# Designing a minibinder against a bacterial amidase

The target is a bacterial N-acetylmuramoyl-L-alanine amidase, an enzyme that cleaves cell-wall peptidoglycan, and the sequence shown may be a single domain of it. The binding site is one face of a helix, hydrophobic in the middle and charged toward both ends, together with a neighbouring loop and strand surface.

Target sequence: MIPKRETTERVVVHFTGNGEEDMDSIRAEHEARGLPEVGFHFFIDAEGKLFMGRHQSRVGAHHPEFDAISIGVCVIGDRFFLNEEQELAMILLMDKLRADYPQAEKVNYVYRQPTG

Starting minibinder, 71 residues: YERYIRRLERILSVGKYSEEVKAAVLRRAEAIFARAKDEREYREIFADLLMARADAGSEEDLLRGVDRIAQ

Computed backbone of the complex, before any changes:
Amino acid sequence: MIPKRETTERVVVHFTGNGEEDMDSIRAEHEARGLPEVGFHFFIDAEGKLFMGRHQSRVGAHHPEFDAISIGVCVIGDRFFLNEEQELAMILLMDKLRADYPQAEKVNYVYRQPTG
Amino acid sequence: YERYIRRLERILSVGKYSEEVKAAVLRRAEAIFARAKDEREYREIFADLLMARADAGSEEDLLRGVDRIAQ
């Protein structure tokens, strides 16, 4: 059973970069690492569509330092080459998360690492 | 150039920012873009402006974020 977070202090947005990764390959990678389910809470795909991953109330597996206190968002793309659909999806999601988790005042934007 | 300004206008239209604040952001952005020497720099500036908008909860947050980019 994946534990629930007691607090949500941060949102971490991970960009996959300009590789061939997608939602399905990331799920397969996390399965191969022995995770009970994908470690990101939300995905924004290459077309700007929003998908849920791990339930947003649960501890994630996307950032070793912040898993227990954060929402993890995975954007399938490069931070410098997002299309307009992805831009709007990210803004709408971040606005909603800020409203839903008012204590999550800090945001990190990172490229996806092997640990996430 | 004009494509990035139009995209910025579009992302600023999300939320409840006053027309005065949106105009101020666009003026600052135009000044920042004026320093860019190539398409890569335009892209990098726009990405930073996008993140500033995504992080902003208030008009004050937005202006502060844009001012950090101008530095």

All structures and changes in binding described here are computational predictions, not observations.

In the starting design, helix 1 of the binder pairs R6, R7 and R10 with the target's acidic E84 and E87. Helix 3 runs from target F80, across M90 and I91, to R98 and Y109. Each variant is made from, and compared with, the best design so far, called the template. Substitutions always refer to the binder.

## 1. A34S

A34 lies in helix 2 and has no lasting contact with the target. Serine is predicted to be tolerated, leaving the template unchanged. It makes no contact either, which probably explains the neutral result.

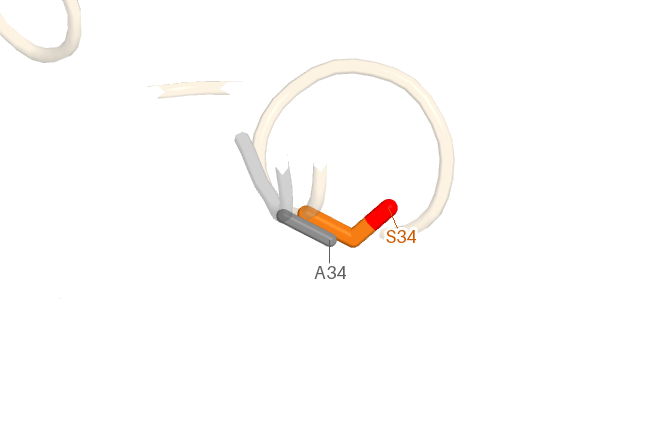
A34S has no target residue near enough to draw; close-ups show the old side chain in gray, the new one in orange and target residues in blue. Throughout, dashed lines are the polar contacts of just the one model drawn; the description keeps to bonds found in a majority of the models.

## 2. A47S

A47, in helix 3, rests against F80 in the target's loop. The substitution is predicted to improve binding and enters the template. Serine keeps the F80 contact and adds a hydrogen bond to the backbone of target R79, while binder M51 gains packing against R79 and binder R10 against E84. A small hydroxyl probably suits this spot because it reaches the loop backbone without crowding it.

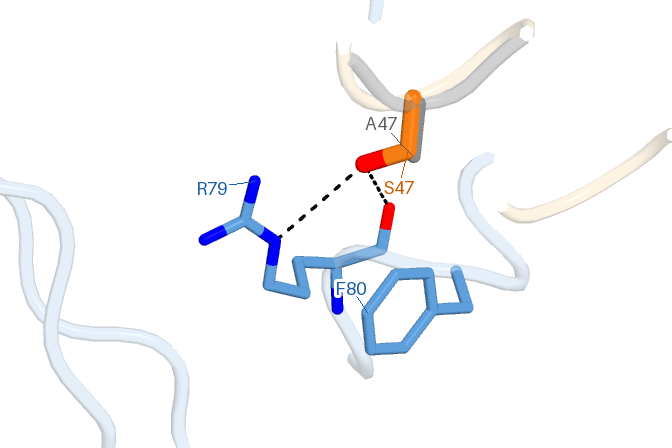
A47S is shown with target R79 and F80.

## 3. A56M

A56, in the loop after helix 3, hydrogen-bonds through its backbone to target R98. Methionine here is predicted to impair binding and is not kept. The R98 bond persists and the backbones of binder M51 and D55 gain bonds to target Y109, while binder R10 stops packing against E84. These mixed changes do not clearly explain the decline.

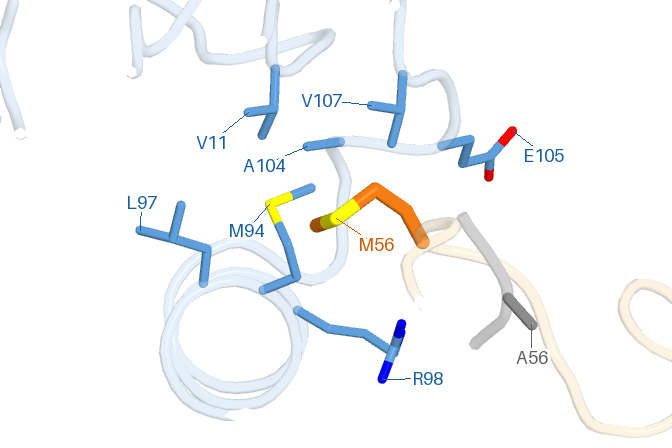
A56M is shown near target M94, L97, R98 and V107, with the old binder laid onto the new pose.

## 4. E60A

E60 sits in helix 4, without a steady partner on the target. Removing its charge is predicted to leave binding about the same, so the template stands. Alanine also stays out of contact, and binder D55 loses its packing against target V107 at no evident cost.

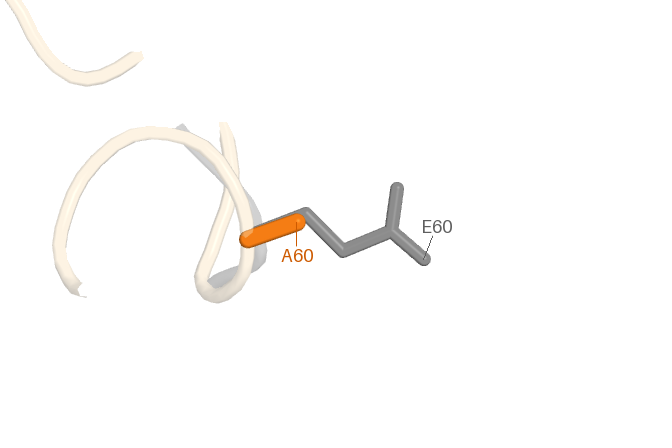
E60A is shown with no target residue in range.

## 5. E9R/Y42M/I69V/A70G

E9 is in helix 1, Y42 in helix 3, and I69 and A70 in helix 4, and none engages the target. The combination is predicted to be advantageous, and all four substitutions are carried forward. The new residues do not engage it either, and binder R10 loses packing against target E84, so the contacts offer no explanation. An effect on the binder's own fold is possible, but no single substitution can be credited.

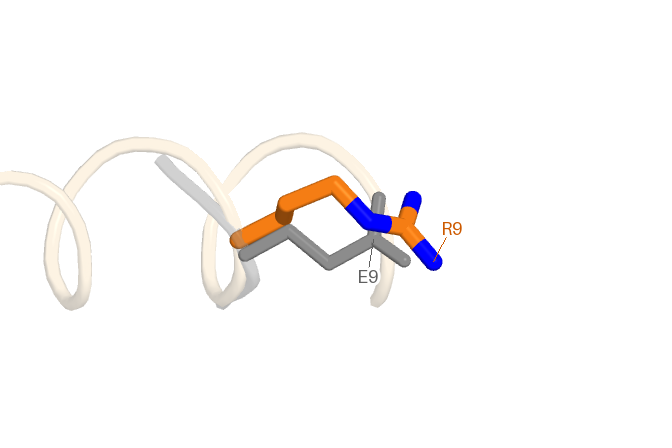
E9R is shown, with no target residue close enough to appear.

## 6. F46H/S47W/L50Y/G57Y

In helix 3, F46 touches target E87, S47 holds the R79 backbone and touches F80, and L50 lies across E87, M90 and I91. G57, in the following loop, only grazes target R98. This variant is predicted to be severely damaging and is dropped.

H46 hydrogen-bonds to target E87, Y50 bonds to that residue's backbone, W47 lies against F15, R79 and F80, and Y57 meets R98. However, the bond to the R79 backbone disappears, binder R43 and E44 leave F80, and binder D48 loses its salt bridge to R79. The bulky tryptophan may disturb the fit against the loop, though its effect cannot be separated from the others.

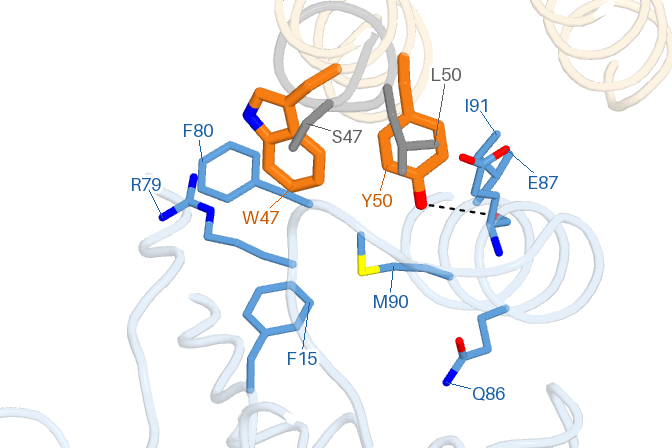
L50Y and S47W are shown with target F15, R79, F80, E87, M90 and I91.

## 7. D55W

D55, at the end of helix 3, both hydrogen-bonds to and packs against target Y109. Tryptophan is predicted to impair binding, so aspartate stays. The ring spreads over target V11, M94, R98, A104, K106 and V107, and new backbone bonds run from W55 to R98 and from binder M51 to Y109. These gains apparently fail to make up for the lost side-chain interactions with Y109.

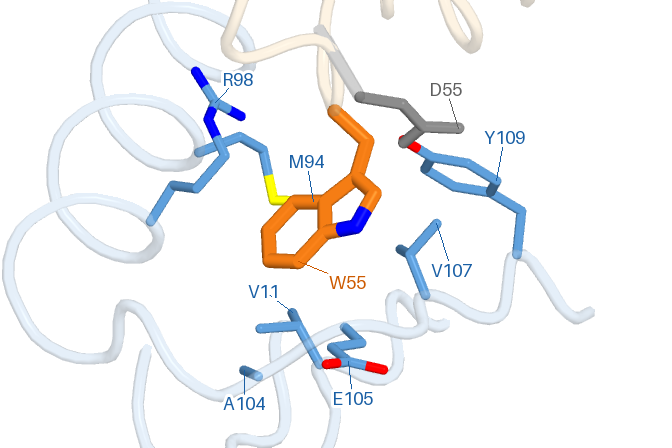
D55W is shown among target V11, M94, R98, V107 and Y109.

## 8. L50F

L50 occupies the middle of the interface, against target E87, M90 and I91. The change to phenylalanine is predicted to be damaging and is not adopted. F50 retains those partners and reaches target L82, but binder A54 loses contact with M94. The larger, rigid ring may keep the next helical turn from settling onto the target.

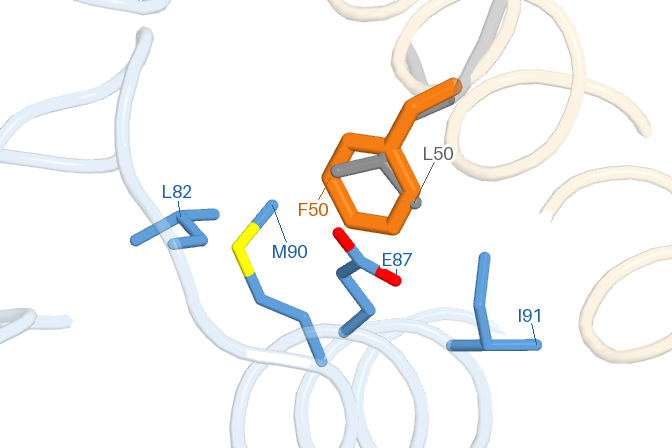
L50F is shown with target L82, E87, M90 and I91.

## 9. F46H/S47A/A54G/V69I

F46 touches target E87, S47 engages R79 and F80, and A54, also in helix 3, rests on M94 while its backbone bonds to R98. V69 has no target partner. Together the substitutions are predicted to impair binding greatly, and the template is retained.

H46 adds a hydrogen bond to E87 and I69 remains out of contact, but A47 loses the bond to the R79 backbone and G54 loses M94. Binder D48 and M51 also let go of R79. Loosening helix 3 at two places is a plausible cause, although the histidine may contribute.

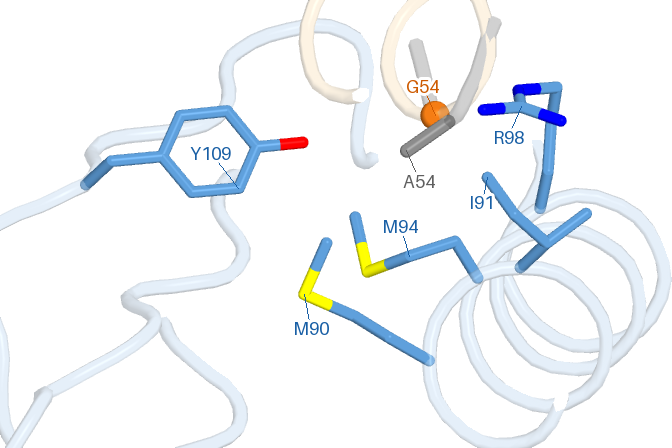
A54G is shown with target M90, I91, M94, R98 and Y109.

## 10. M51F

M51, in helix 3, contacts target R79, M90 and Y109. Phenylalanine is predicted to be tolerated, without displacing the template. It keeps these contacts and adds target F15, while binder R43 loses F80 and binder D48 loses its salt bridge to R79. The gains and losses may roughly cancel.

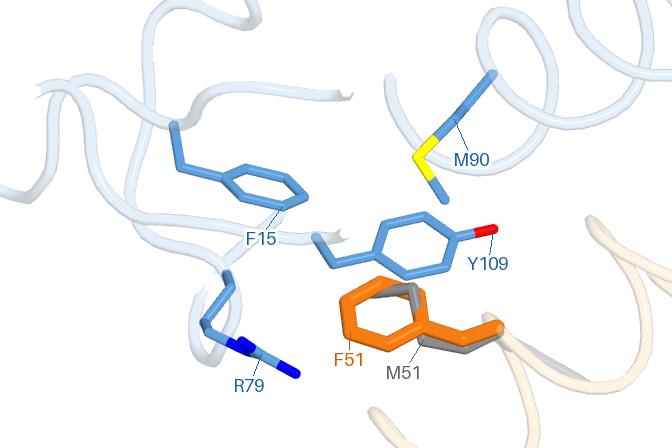
M51F is shown with target F15, R79, M90 and Y109.

## 11. L50I/M51L/A54V/D55M

These positions line helix 3. On the target, L50 covers E87, M90 and I91; M51 meets R79, M90 and Y109; A54 contacts M94 and R98; and D55 bonds to Y109. The set is predicted to be highly damaging and is discarded.

I50 touches only E87, L51 loses M90, and M55 lies against Y109 without a hydrogen bond. V54 keeps its contacts and adds M90. All the new residues are hydrophobic, so poorer shape matching and the missing polar bond are likely causes, in unknown proportions.

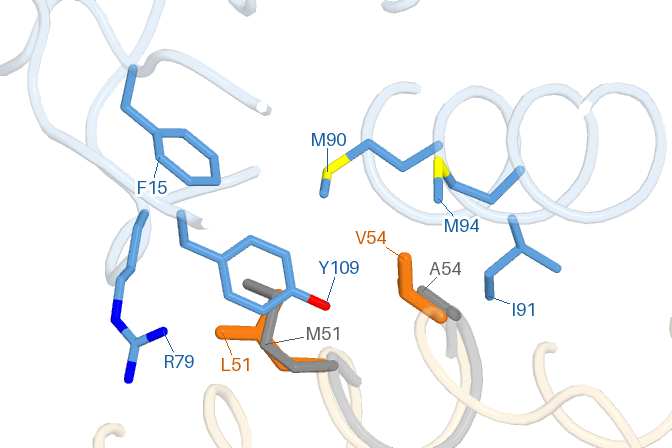
A54V and M51L are shown with target F15, R79, M90, I91, M94 and Y109.

## 12. A54G

A54 places its methyl group against target M94 and bonds through its backbone to R98. On its own, glycine is predicted to impair binding, and alanine remains. The backbone bond survives but the M94 contact does not. Lost hydrophobic packing probably matters, as may glycine's weaker tendency to form a helix.

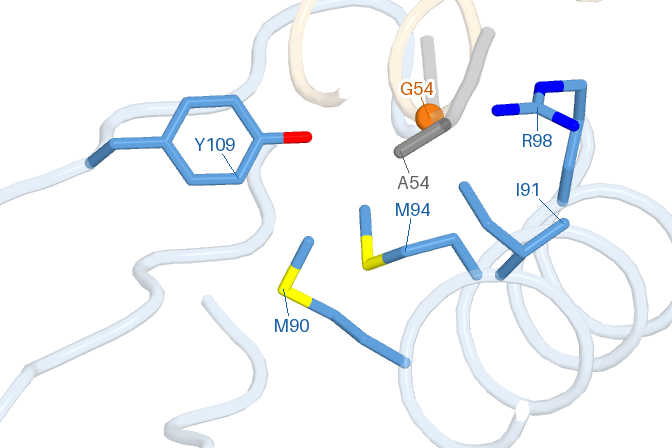
A54G is shown beside target M90, I91, M94, R98 and Y109.

## 13. S47K

S47 hydrogen-bonds to the backbone of target R79 and touches F80. Lysine is predicted to impair binding sharply and is rejected. It still touches F80, but replaces the hydrogen bond with a positive charge close to R79. Binder D48 loses its salt bridge to R79, R43 loses F80, and R7 loses its bond to the backbone of target L82. Repulsion and added length probably unsettle the fit along the whole loop.

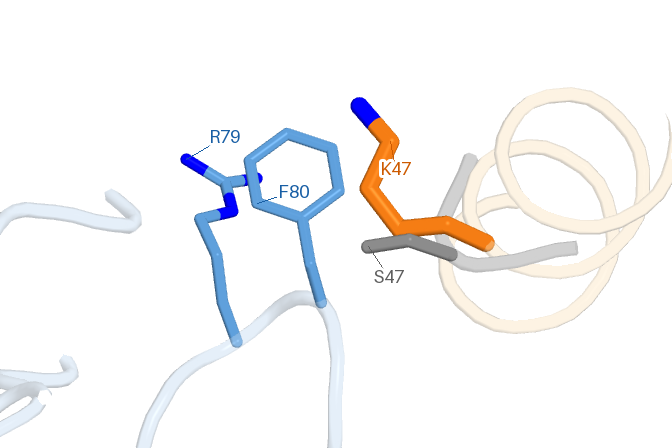
S47K is shown with target R79 and F80.

## 14. Y1M

Y1, at the binder's N-terminus, has no persistent target contact. Methionine is predicted to be advantageous, and this variant becomes the template. M1 has no persistent contact either, so the interface does not account for the gain.

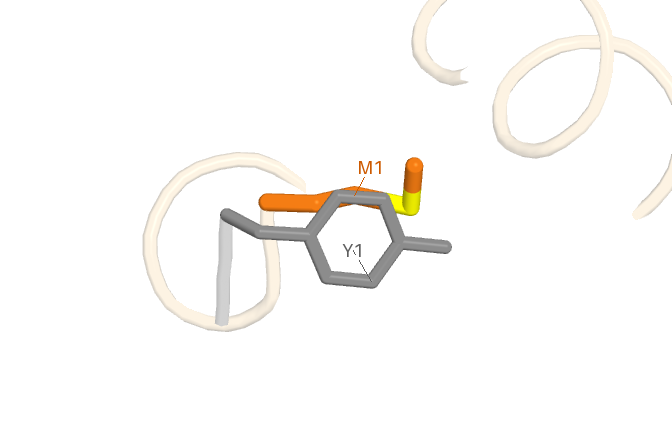
Y1M is shown with no target residue near enough to draw.

## 15. L12V/M51F/D55S/G57P

L12, in helix 1, has no target partner. In the current template, M51 touches target F15, R79, M90 and Y109, D55 touches V107 and bonds to Y109, and G57 brushes R98. The four substitutions are predicted to be tolerated together but are not carried forward.

F51 keeps methionine's partners and adds a backbone bond to Y109, S55 preserves the Y109 hydrogen bond, and contacts at V12 and P57 are unchanged. Binder I11 and V14 shift their packing, while R7 loses its bond to target L82 and S47 a bond to the R79 side chain. Serine may serve at position 55 because it can still bond to Y109.

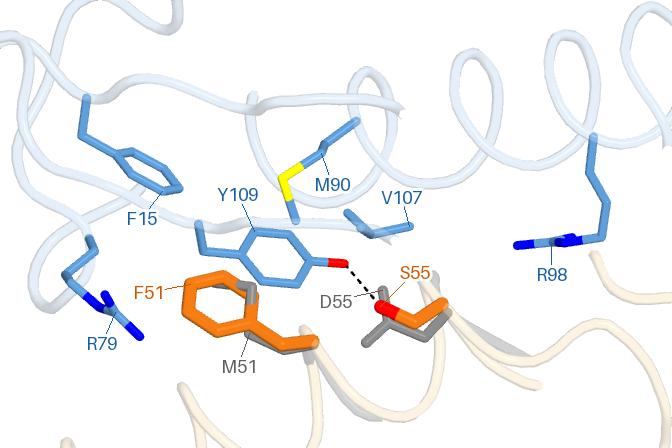
M51F and D55S are shown with target F15, R79, M90, R98, V107 and Y109.

## 16. D48S

D48, in helix 3, forms a salt bridge with target R79. Serine is predicted to make little difference to binding, and the template stays. S48 has no steady contact, and binder S47 loses its bond to the R79 side chain while keeping the one to the backbone. Polar contacts with this arginine's side chain therefore appear dispensable.

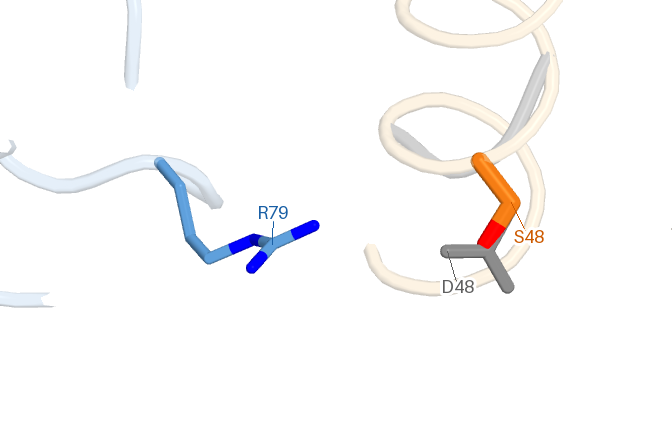
D48S is shown with target R79.

## 17. M51F

This substitution recurs on a template where M51 already reaches target F15 as well as R79, M90 and Y109. It is predicted to be neutral, and methionine is retained. F51 touches the same residues, and only the bond from binder S47 to the R79 side chain is lost. Either large hydrophobic side chain seems to fill this space adequately.

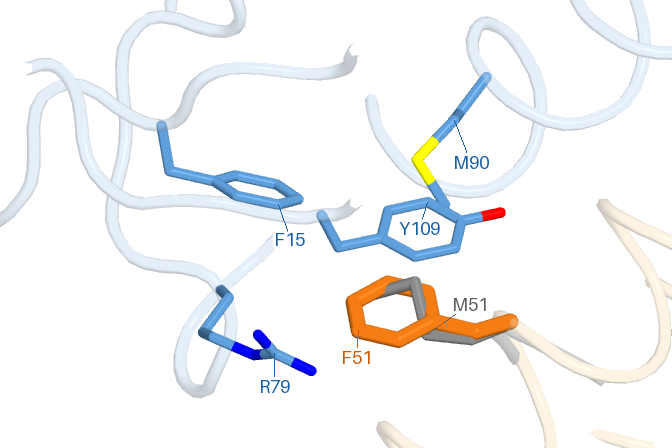
M51F is shown among target F15, R79, M90 and Y109.

## 18. A54W

A54 sits against target M94, with its backbone bonded to R98. Tryptophan is predicted to be tolerated, and the template does not change. W54 keeps the R98 bond, trades M94 for target F15, L82, M90, I91 and Y109, and hydrogen-bonds to the E87 backbone. Binder I11 gains I91 and the D55 backbone gains a bond to R98, but L50 loses M90 and I91. The ring seems to take over surface that leucine already covers, which would explain the lack of net gain.

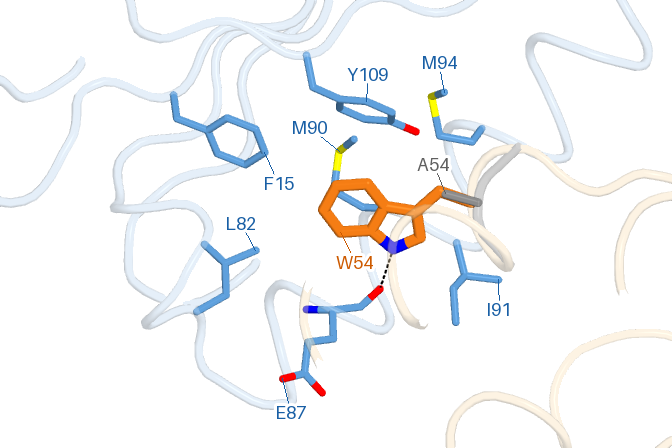
A54W is shown with target F15, L82, E87, M90, I91, M94 and Y109.

## The final design

The best design carries Y1M/E9R/Y42M/A47S/I69V/A70G. It is predicted to improve binding greatly over the start, and its interface is modelled with confidence. Only S47 among these residues contacts the target, so part of the gain remains unexplained.

Final sequence: MERYIRRLRRILSVGKYSEEVKAAVLRRAEAIFARAKDEREMREIFSDLLMARADAGSEEDLLRGVDRVGQ

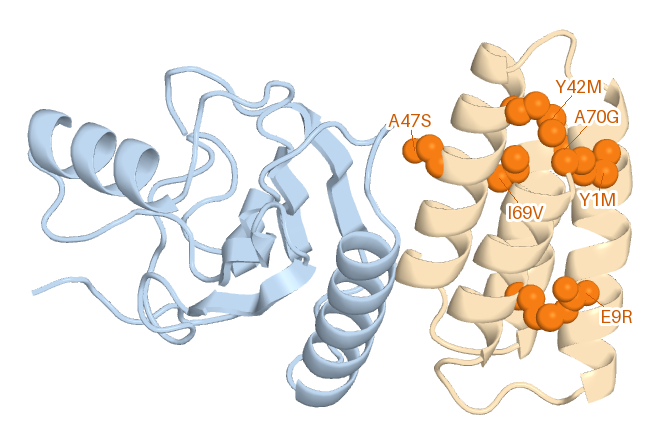
The final complex is shown with the target in pale blue, the binder in pale orange and side chains that differ from the start as orange spheres.

## What this target wants from a binder

The predictions favor a helix that covers the target's hydrophobic M90, I91 and M94 and is secured by hydrogen bonds on either side. In the binder, that means a small serine at 47 for the target's R79 backbone, leucine at 50, methionine or phenylalanine at 51, and a hydrogen-bonding partner for target Y109 at 55, either aspartate or possibly serine. Position 54 needs a side chain that packs: alanine suffices, and tryptophan does about as well. Binder R6, R7, R10 and R53 form salt bridges with target E84, E87 and D95, although no variant tests them, whereas the bridge from D48 appears optional.

The predictions disfavor lysine at 47, phenylalanine at 50, glycine at 54, tryptophan at 55 and methionine at 56. The combinations that replace three or more interface residues of helix 3 all fare very poorly. Extra contacts from a bulkier side chain bring no predicted benefit in these variants, so avoid adding bulk at the expense of the central packing or the hydrogen bonds that flank it.